# Mutational analysis of a nanobody against the small heat shock protein hspL

Target, hspL from Dictyostelium discoideum: MNPVEDFTKLNLFGTFTNFVSAPVPFDCYHDPTKSETILVADLPGVLPNDMKVNVDKDKLIIQGKRECEKHDYLFSNRWCGSFIHHISFAKEVKASDVNVGLGEGILKITISNTPTNNVIGVKMSNNNKVEF

Starting nanobody (VHH): EVQLVESGGGLVQAGGSLRLFCAASGFTISGYDVAWLRQAPGKRREWVAYIRDDGIRFYADSVRDRFTISRDNAKNTVSLQMNSLKPEDTAIYFCAAQPADDDKPFDPNSPDTHWGQGTQVTVSS

Predicted structure:
Amino acid sequence: MNPVEDFTKLNLFGTFTNFVSAPVPFDCYHDPTKSETILVADLPGVLPNDMKVNVDKDKLIIQGKRECEKHDYLFSNRWCGSFIHHISFAKEVKASDVNVGLGEGILKITISNTPTNNVIGVKMSNNNKVEF
Amino acid sequence: EVQLVESGGGLVQAGGSLRLFCAASGFTISGYDVAWLRQAPGKRREWVAYIRDDGIRFYADSVRDRFTISRDNAKNTVSLQMNSLKPEDTAIYFCAAQPADDDKPFDPNSPDTHWGQGTQVTVSS
Repeated sequence: MNPVEDFTKLNLFGTFTNFVSAPVPFDCYHDPTKSETILVADLPGVLPNDMKVNVDKDKLIIQGKRECEKHDYLFSNRWCGSFIHHISFAKEVKASDVNVGLGEGILKITISNTPTNNVIGVKMSNNNKVEF
Repeated sequence: EVQLVESGGGLVQAGGSLRLFCAASGFTISGYDVAWLRQAPGKRREWVAYIRDDGIRFYADSVRDRFTISRDNAKNTVSLQMNSLKPEDTAIYFCAAQPADDDKPFDPNSPDTHWGQGTQVTVSS
């Protein structure tokens, strides 16, 4: 990722339009009626074979890839490549509490048995190796 | 003599429930990821759910809130609890197992995959 197009380092420079390769965005919310934490991402063209989900103590690690057709593009703004997303929780996450749904271009991850305010950190990398 | 044997299929009315079982023999499911796939008449086989050796569960969107996959390594079985069944769930359901690998997703086309012969589920309106 070149320095102009890597907004993960700066956070504030995304206010101008579309000269930036966008990271894969995730929303996260808590459903208090079920005591669940839910992550949602729009990932059209990403298949189950293109995803890895792993738990390491208090961290959920989500990796994915999307390969796009190779052409001599006149312009190109679509995200293509790989991502890794680290989500840190206040308490240990059990693998058996993690449920992953993938369909119709939407990834939805539900983590059962979680209290409110249990997410304490989020870190994302696109095509760059970033130690978490 | 590696085998996976599905059971628990049958005829059920819409809105009903069934529980499928996949029993392994000749190997232990400990160390394996195990999946359920289904094939409706005239359609391609599609994944339904799978459960990793570490317990992370994956679901197709169409079943996510209705089906629950579980494993019992001591009994060498995996089960699929199917609730709120719909006619579109009618299919032959297959169990498949492959060695767990943290570095790659479940791939039913892998040559390491063990397959069952399937059990019929029919949901009437």

The site comprises two stretches of the target, Pro48 to Val55 and Ala95 to Glu104, each containing a β-strand. In the starting design, Arg57 and Tyr59 of the binder's CDR2 pair backbone to backbone with target Val98, Val100 and Leu102, while CDR3 meets target Asn49 and Lys52. Residues are numbered sequentially along each chain, not by an antibody scheme. All structures and effects on binding described here are computed predictions, not laboratory measurements.

## 1. F58Y

The CDR2 mutation F58Y is predicted to be harmless but brings no gain. Phe58 rests against target Val53 and Val100, and tyrosine keeps both contacts while adding a hydrogen bond to the Val53 backbone. Binder Arg52 now lies near the like-charged target Lys52, which may offset the new bond. The starting sequence remains the working design.

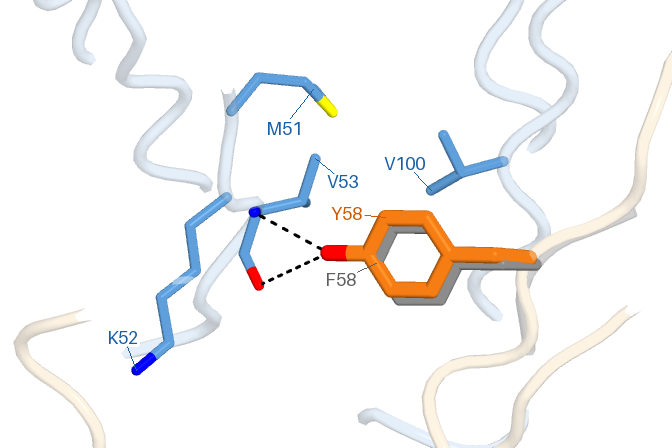
F58Y is shown beside target Met51, Lys52, Val53 and Val100, with the old side chain in gray, the new one in orange and target residues in blue. Here and below, any dashes link polar atoms that lie close in one sampled model; the text goes by what most predictions agree on, which may be fewer bonds.

## 2. I56W

I56W, also in CDR2, is predicted to diminish binding severely. Ile56 nestles among target Val53, Asn54, Ala95 and Val98, a mostly nonpolar patch suited to a compact, branched side chain. With tryptophan, the binder cannot be placed reliably on the target. The indole is probably too large for the space, and Ile56 stays.

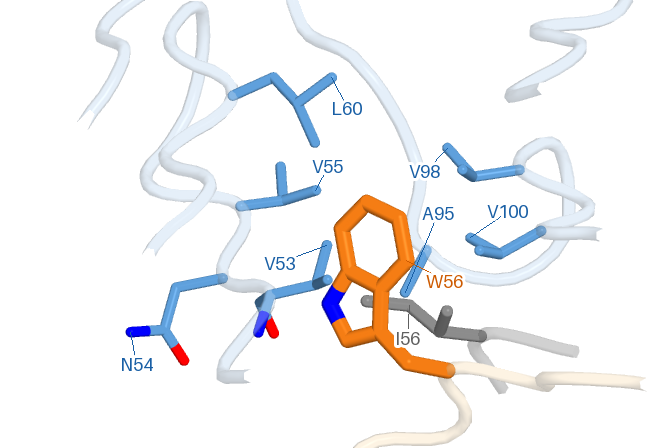
I56W is shown among target residues including Val53, Asn54, Ala95 and Val98.

## 3. D54M

With D54M in CDR2, the modelled interaction gets weaker. Aspartate and methionine both lie against target Ala95, and CDR3 gains contacts with target Lys52 and Phe132, so the contacts do not explain the decline. Aspartate may better support the shape of the CDR2 turn, and it is retained.

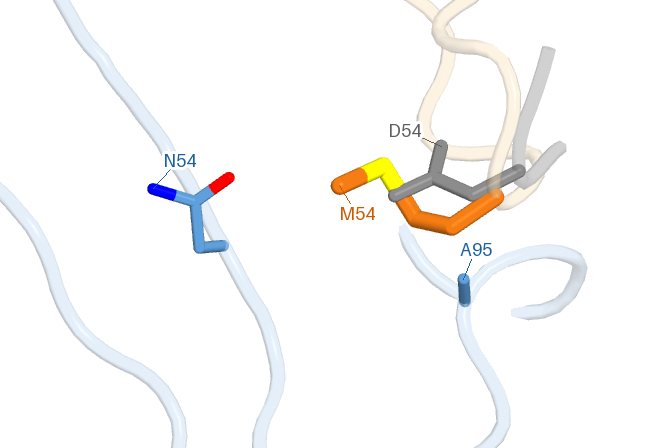
D54M is shown next to target Asn54 and Ala95.

## 4. D107L

The CDR3 mutation D107L is computed to be unfavorable. Asp107 only grazes target Asn49, whereas leucine presses against it. In the binder framework, Trp47 shifts from target Pro48 to Leu102, and Asp61 loses target Gly103. A nonpolar contact with a polar amide probably offers too little to repay this rearrangement, and the mutation is dropped.

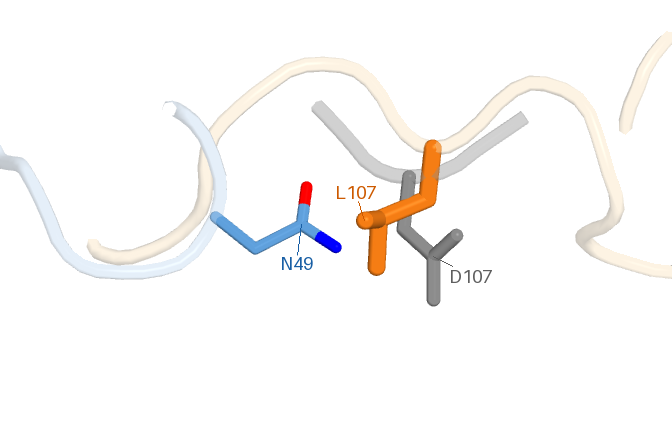
D107L is shown beside target Asn49.

## 5. I56Y

I56Y is predicted to be very harmful. The fit of isoleucine against target Val53, Asn54, Ala95 and Val98 again gives way to a complex too uncertain to interpret. Both aromatic replacements fare badly, which suggests that this patch has no room for a large ring. The working design is unchanged.

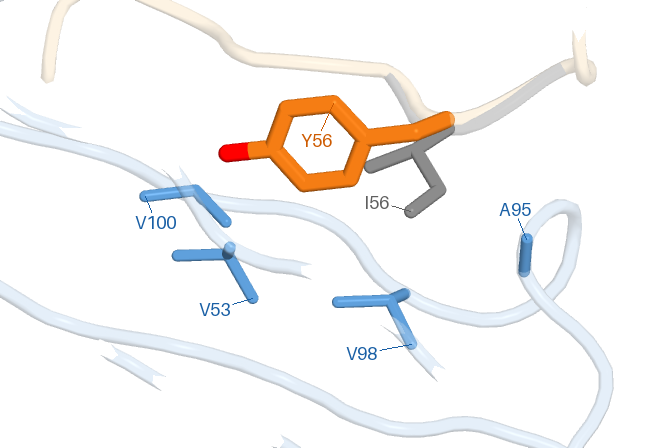
I56Y is shown with target Val53, Ala95, Val98 and Val100, with the old binder laid onto the new pose.

## 6. R52S

R52S in CDR2 is predicted to boost binding. Binder Arg52 hydrogen-bonds to target Asn54 and the Val53 backbone, whereas serine makes no lasting contact with the target. The gains appear elsewhere: binder Asp33 in CDR1 forms a salt bridge with target Lys52, binder Asp101 makes a backbone hydrogen bond to that lysine, and binder Asp102 settles against target Asn54.

Removing a long, positive side chain probably lets the target lysine reach these partners, outweighing the bonds lost. The R52S variant becomes the working design.

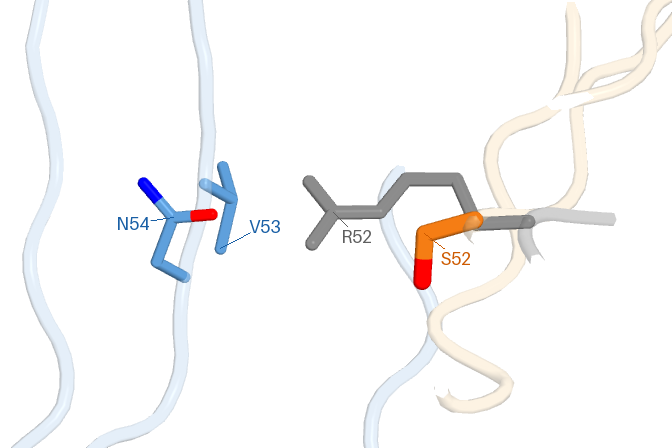
R52S is shown next to target Val53 and Asn54.

## 7. F58W

The modelled interaction gets slightly weaker with F58W. In the working design Phe58 contacts target Val100, and tryptophan extends this to Pro48, Gly101 and Leu102. However, binder Tyr59 loses its backbone pairing with target Leu102. The larger ring may gain surface at the expense of strand alignment, and it is not kept.

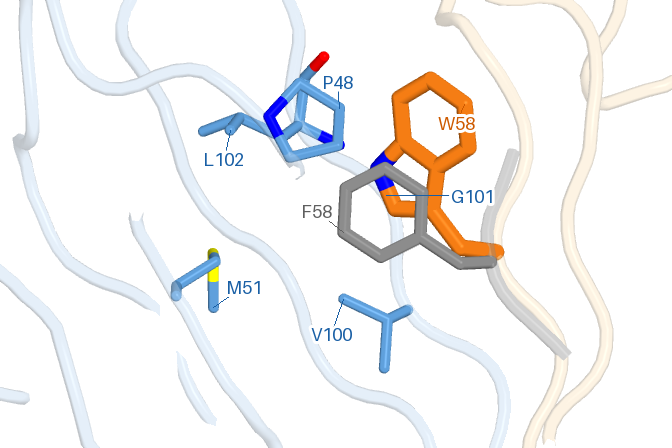
F58W is shown with target Pro48, Met51, Val100, Gly101 and Leu102.

## 8. D101Q

D101Q in CDR3 is computed to be neutral. Glutamine makes the same backbone hydrogen bond to target Lys52 as aspartate, which may explain why the side chain matters little. The loss of contacts between binder Arg57 and target Asn99, and between binder Asp102 and target Asn54, has no evident net cost. The working design keeps Asp101.

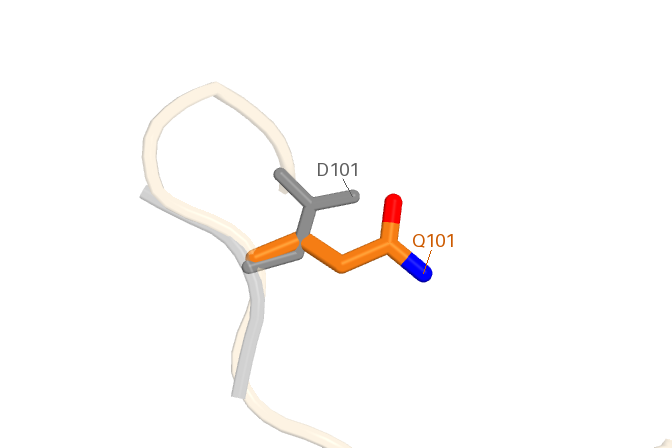
D101Q is shown with no target residue close enough to be drawn.

## 9. F106L

The CDR3 mutation F106L is predicted to be harmful. Phe106 makes only glancing contact with target Asn49, and leucine is similarly peripheral, brushing Pro48, Asn49 and Met51. Binder Lys104, however, loses its backbone hydrogen bond to target Lys52. The phenyl ring may therefore act indirectly, by holding CDR3 in shape, and it is retained.

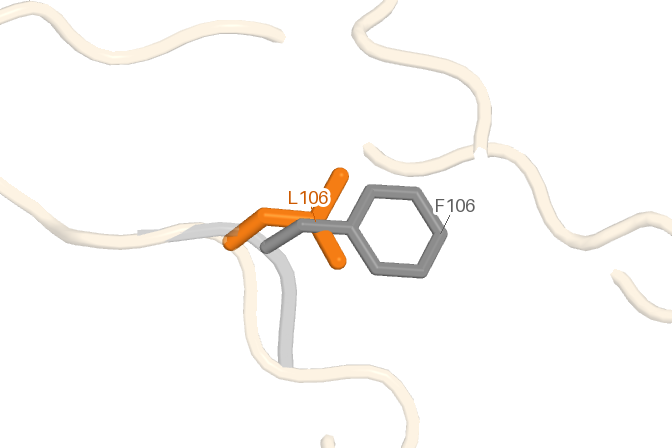
F106L is shown alone, as no target residue lies near enough to be drawn.

## 10. F58Y and D103S

Together, F58Y in CDR2 and D103S in CDR3 are predicted to be helpful. Tyr58 preserves the contact with target Val100, and also leans on target Val53 and hydrogen-bonds to its backbone. Asp103 skims target Gln63 and Phe132, while serine has no consistent partner.

The tyrosine's hydrogen bond may count for more than in round 1 now that binder Arg52 is gone, but this round cannot separate the mutations. Both enter the working design.

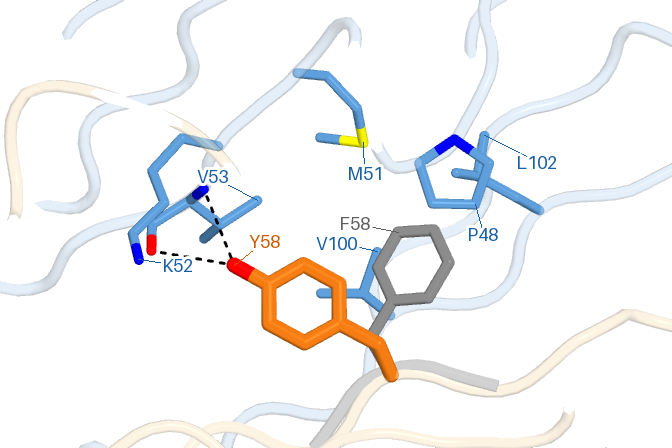
F58Y is shown among target residues including Met51, Lys52, Val53 and Val100.

## 11. F106Q

F106Q is predicted to diminish binding. Like phenylalanine, glutamine lies at the fringe of target Pro48 and Asn49, and it also comes just within reach of target Lys52. These small changes do not account for the result. As both a nonpolar and a polar replacement fare worse, a structural role for the aromatic ring is plausible, and Phe106 stays.

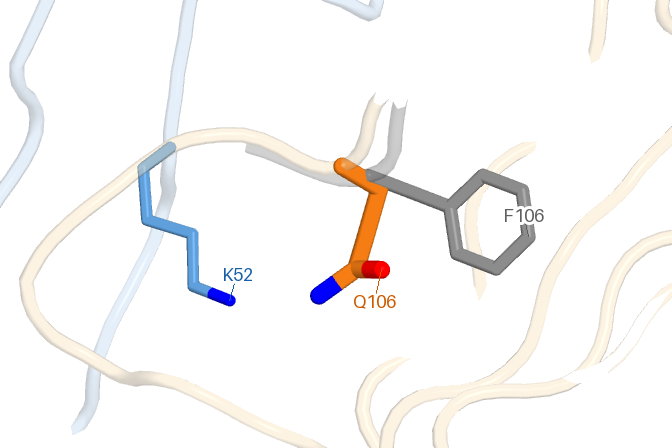
F106Q is shown near target Lys52.

## 12. S52Q

With S52Q in CDR2, the modelled interaction gets stronger. Where serine has no stable contact, glutamine lies along target Lys52 and hydrogen-bonds to the backbone of target Val53. It thus recovers a bond that arginine made, while the salt bridge from binder Asp33 persists. Reach without positive charge probably explains its advantage over both earlier residues, and Gln52 is carried forward.

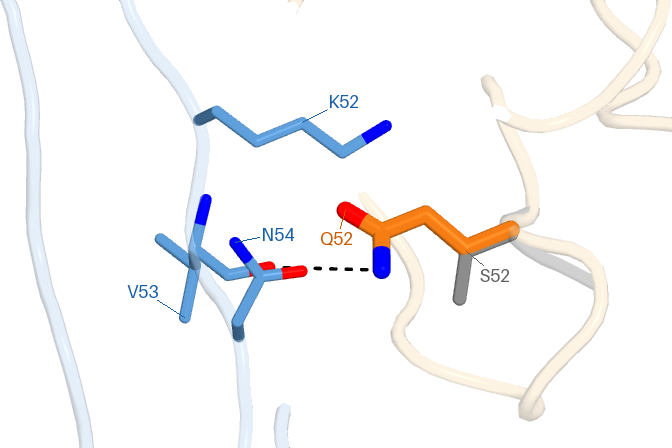
S52Q is shown with target Lys52, Val53 and Asn54.

## 13. S103D

The reversion S103D is predicted to be harmless, with no net benefit. Serine lightly touches target Phe132, and aspartate makes similarly faint contact with target Gln63, Glu131 and Phe132. Elsewhere, binder Asp102 gains a hydrogen bond to the target, while binder Tyr50 and Asp61 lose theirs.

This indifference points to Tyr58 as the likelier source of the gain in round 10, although binder position 52 has changed since then. The working design keeps Ser103.

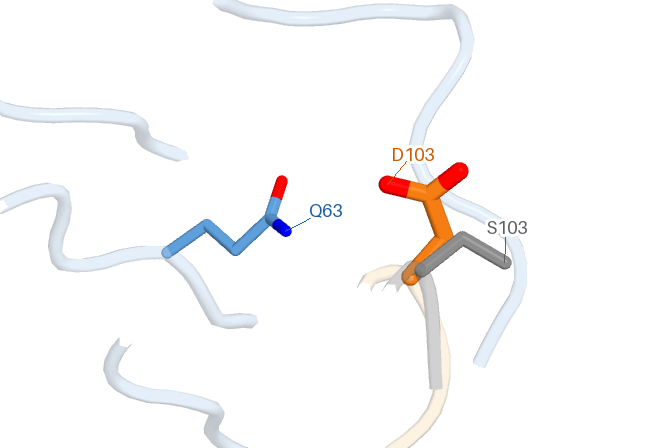
S103D is shown beside target Gln63.

## 14. G55H and P105Y

The combination of G55H in CDR2 and P105Y in CDR3 is computed to be unfavorable. Gly55 scarcely reaches target Ala95 and Ser96, whereas histidine rests on Ser96. Pro105 sits against target Asn49, Asp50 and Phe132; tyrosine gives up Phe132 but spreads onto target Met51, Lys52, Gly64 and Lys65. Binder Tyr50 loses its hydrogen bond to target Lys52.

Glycine and proline often set loop geometry, so replacing them may cost more than the broader contact returns. Neither mutation can be blamed individually, and neither is kept.

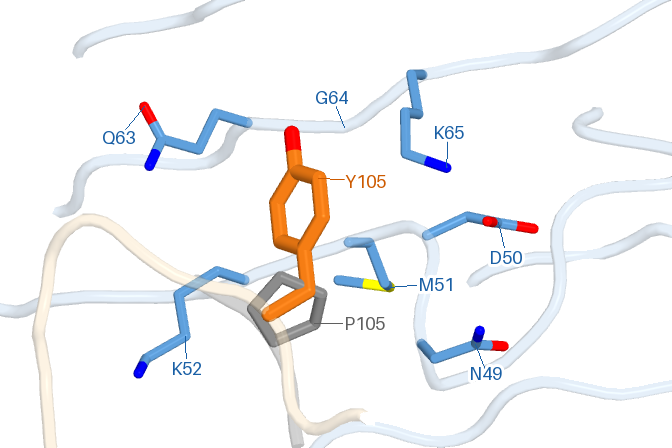
P105Y is shown among target residues including Asn49, Asp50, Met51, Lys52 and Lys65.

## Final design

The best design overall comes from round 12 and differs from the start by R52Q, F58Y and D103S. It is predicted to bind far better than the starting nanobody, and its interface is modelled with confidence.

Final sequence: EVQLVESGGGLVQAGGSLRLFCAASGFTISGYDVAWLRQAPGKRREWVAYIQDDGIRYYADSVRDRFTISRDNAKNTVSLQMNSLKPEDTAIYFCAAQPADDSKPFDPNSPDTHWGQGTQVTVSS

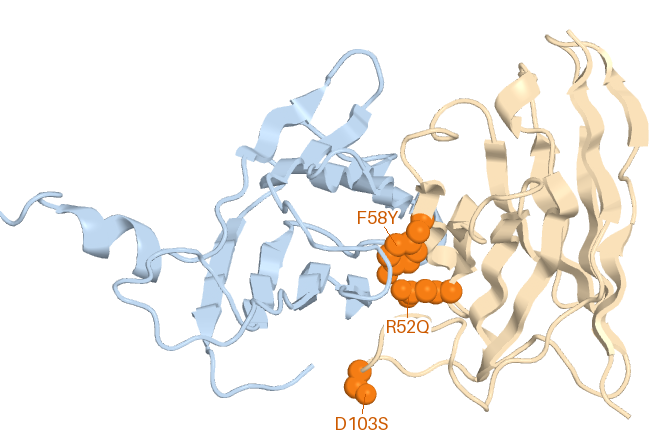
The final complex is shown with the target in pale blue, the binder in pale orange and the side chains that differ from the start as orange spheres.

## What the target wants from a binder

The predictions favor an interface built on strand pairing, with the backbones of binder Arg57, Tyr59 and Asp61 aligned to target Val98, Val100 and Leu102. Alongside this pairing, binder position 56 is best served by the compact, nonpolar isoleucine. Position 58 suits a single aromatic ring, probably tyrosine, which can hydrogen-bond to the backbone of target Val53.

The other focus is target Lys52, held by a salt bridge from binder Asp33 and hydrogen bonds from binder Tyr50 and the CDR3 backbone. Next to it, binder position 52 favors a neutral, polar side chain long enough to reach the target strand, with glutamine ahead of serine and arginine last. Binder positions 101 and 103 tolerate the polar alternatives tried.

The predictions argue most strongly against aromatic residues at binder position 56, and mildly against tryptophan at 58. They also disfavor hydrophobic replacements for binder Asp54 and Asp107, removal of the Phe106 ring, and bulky residues in place of Gly55 and Pro105 together. At this site, added contact area alone is a poor guide to predicted binding.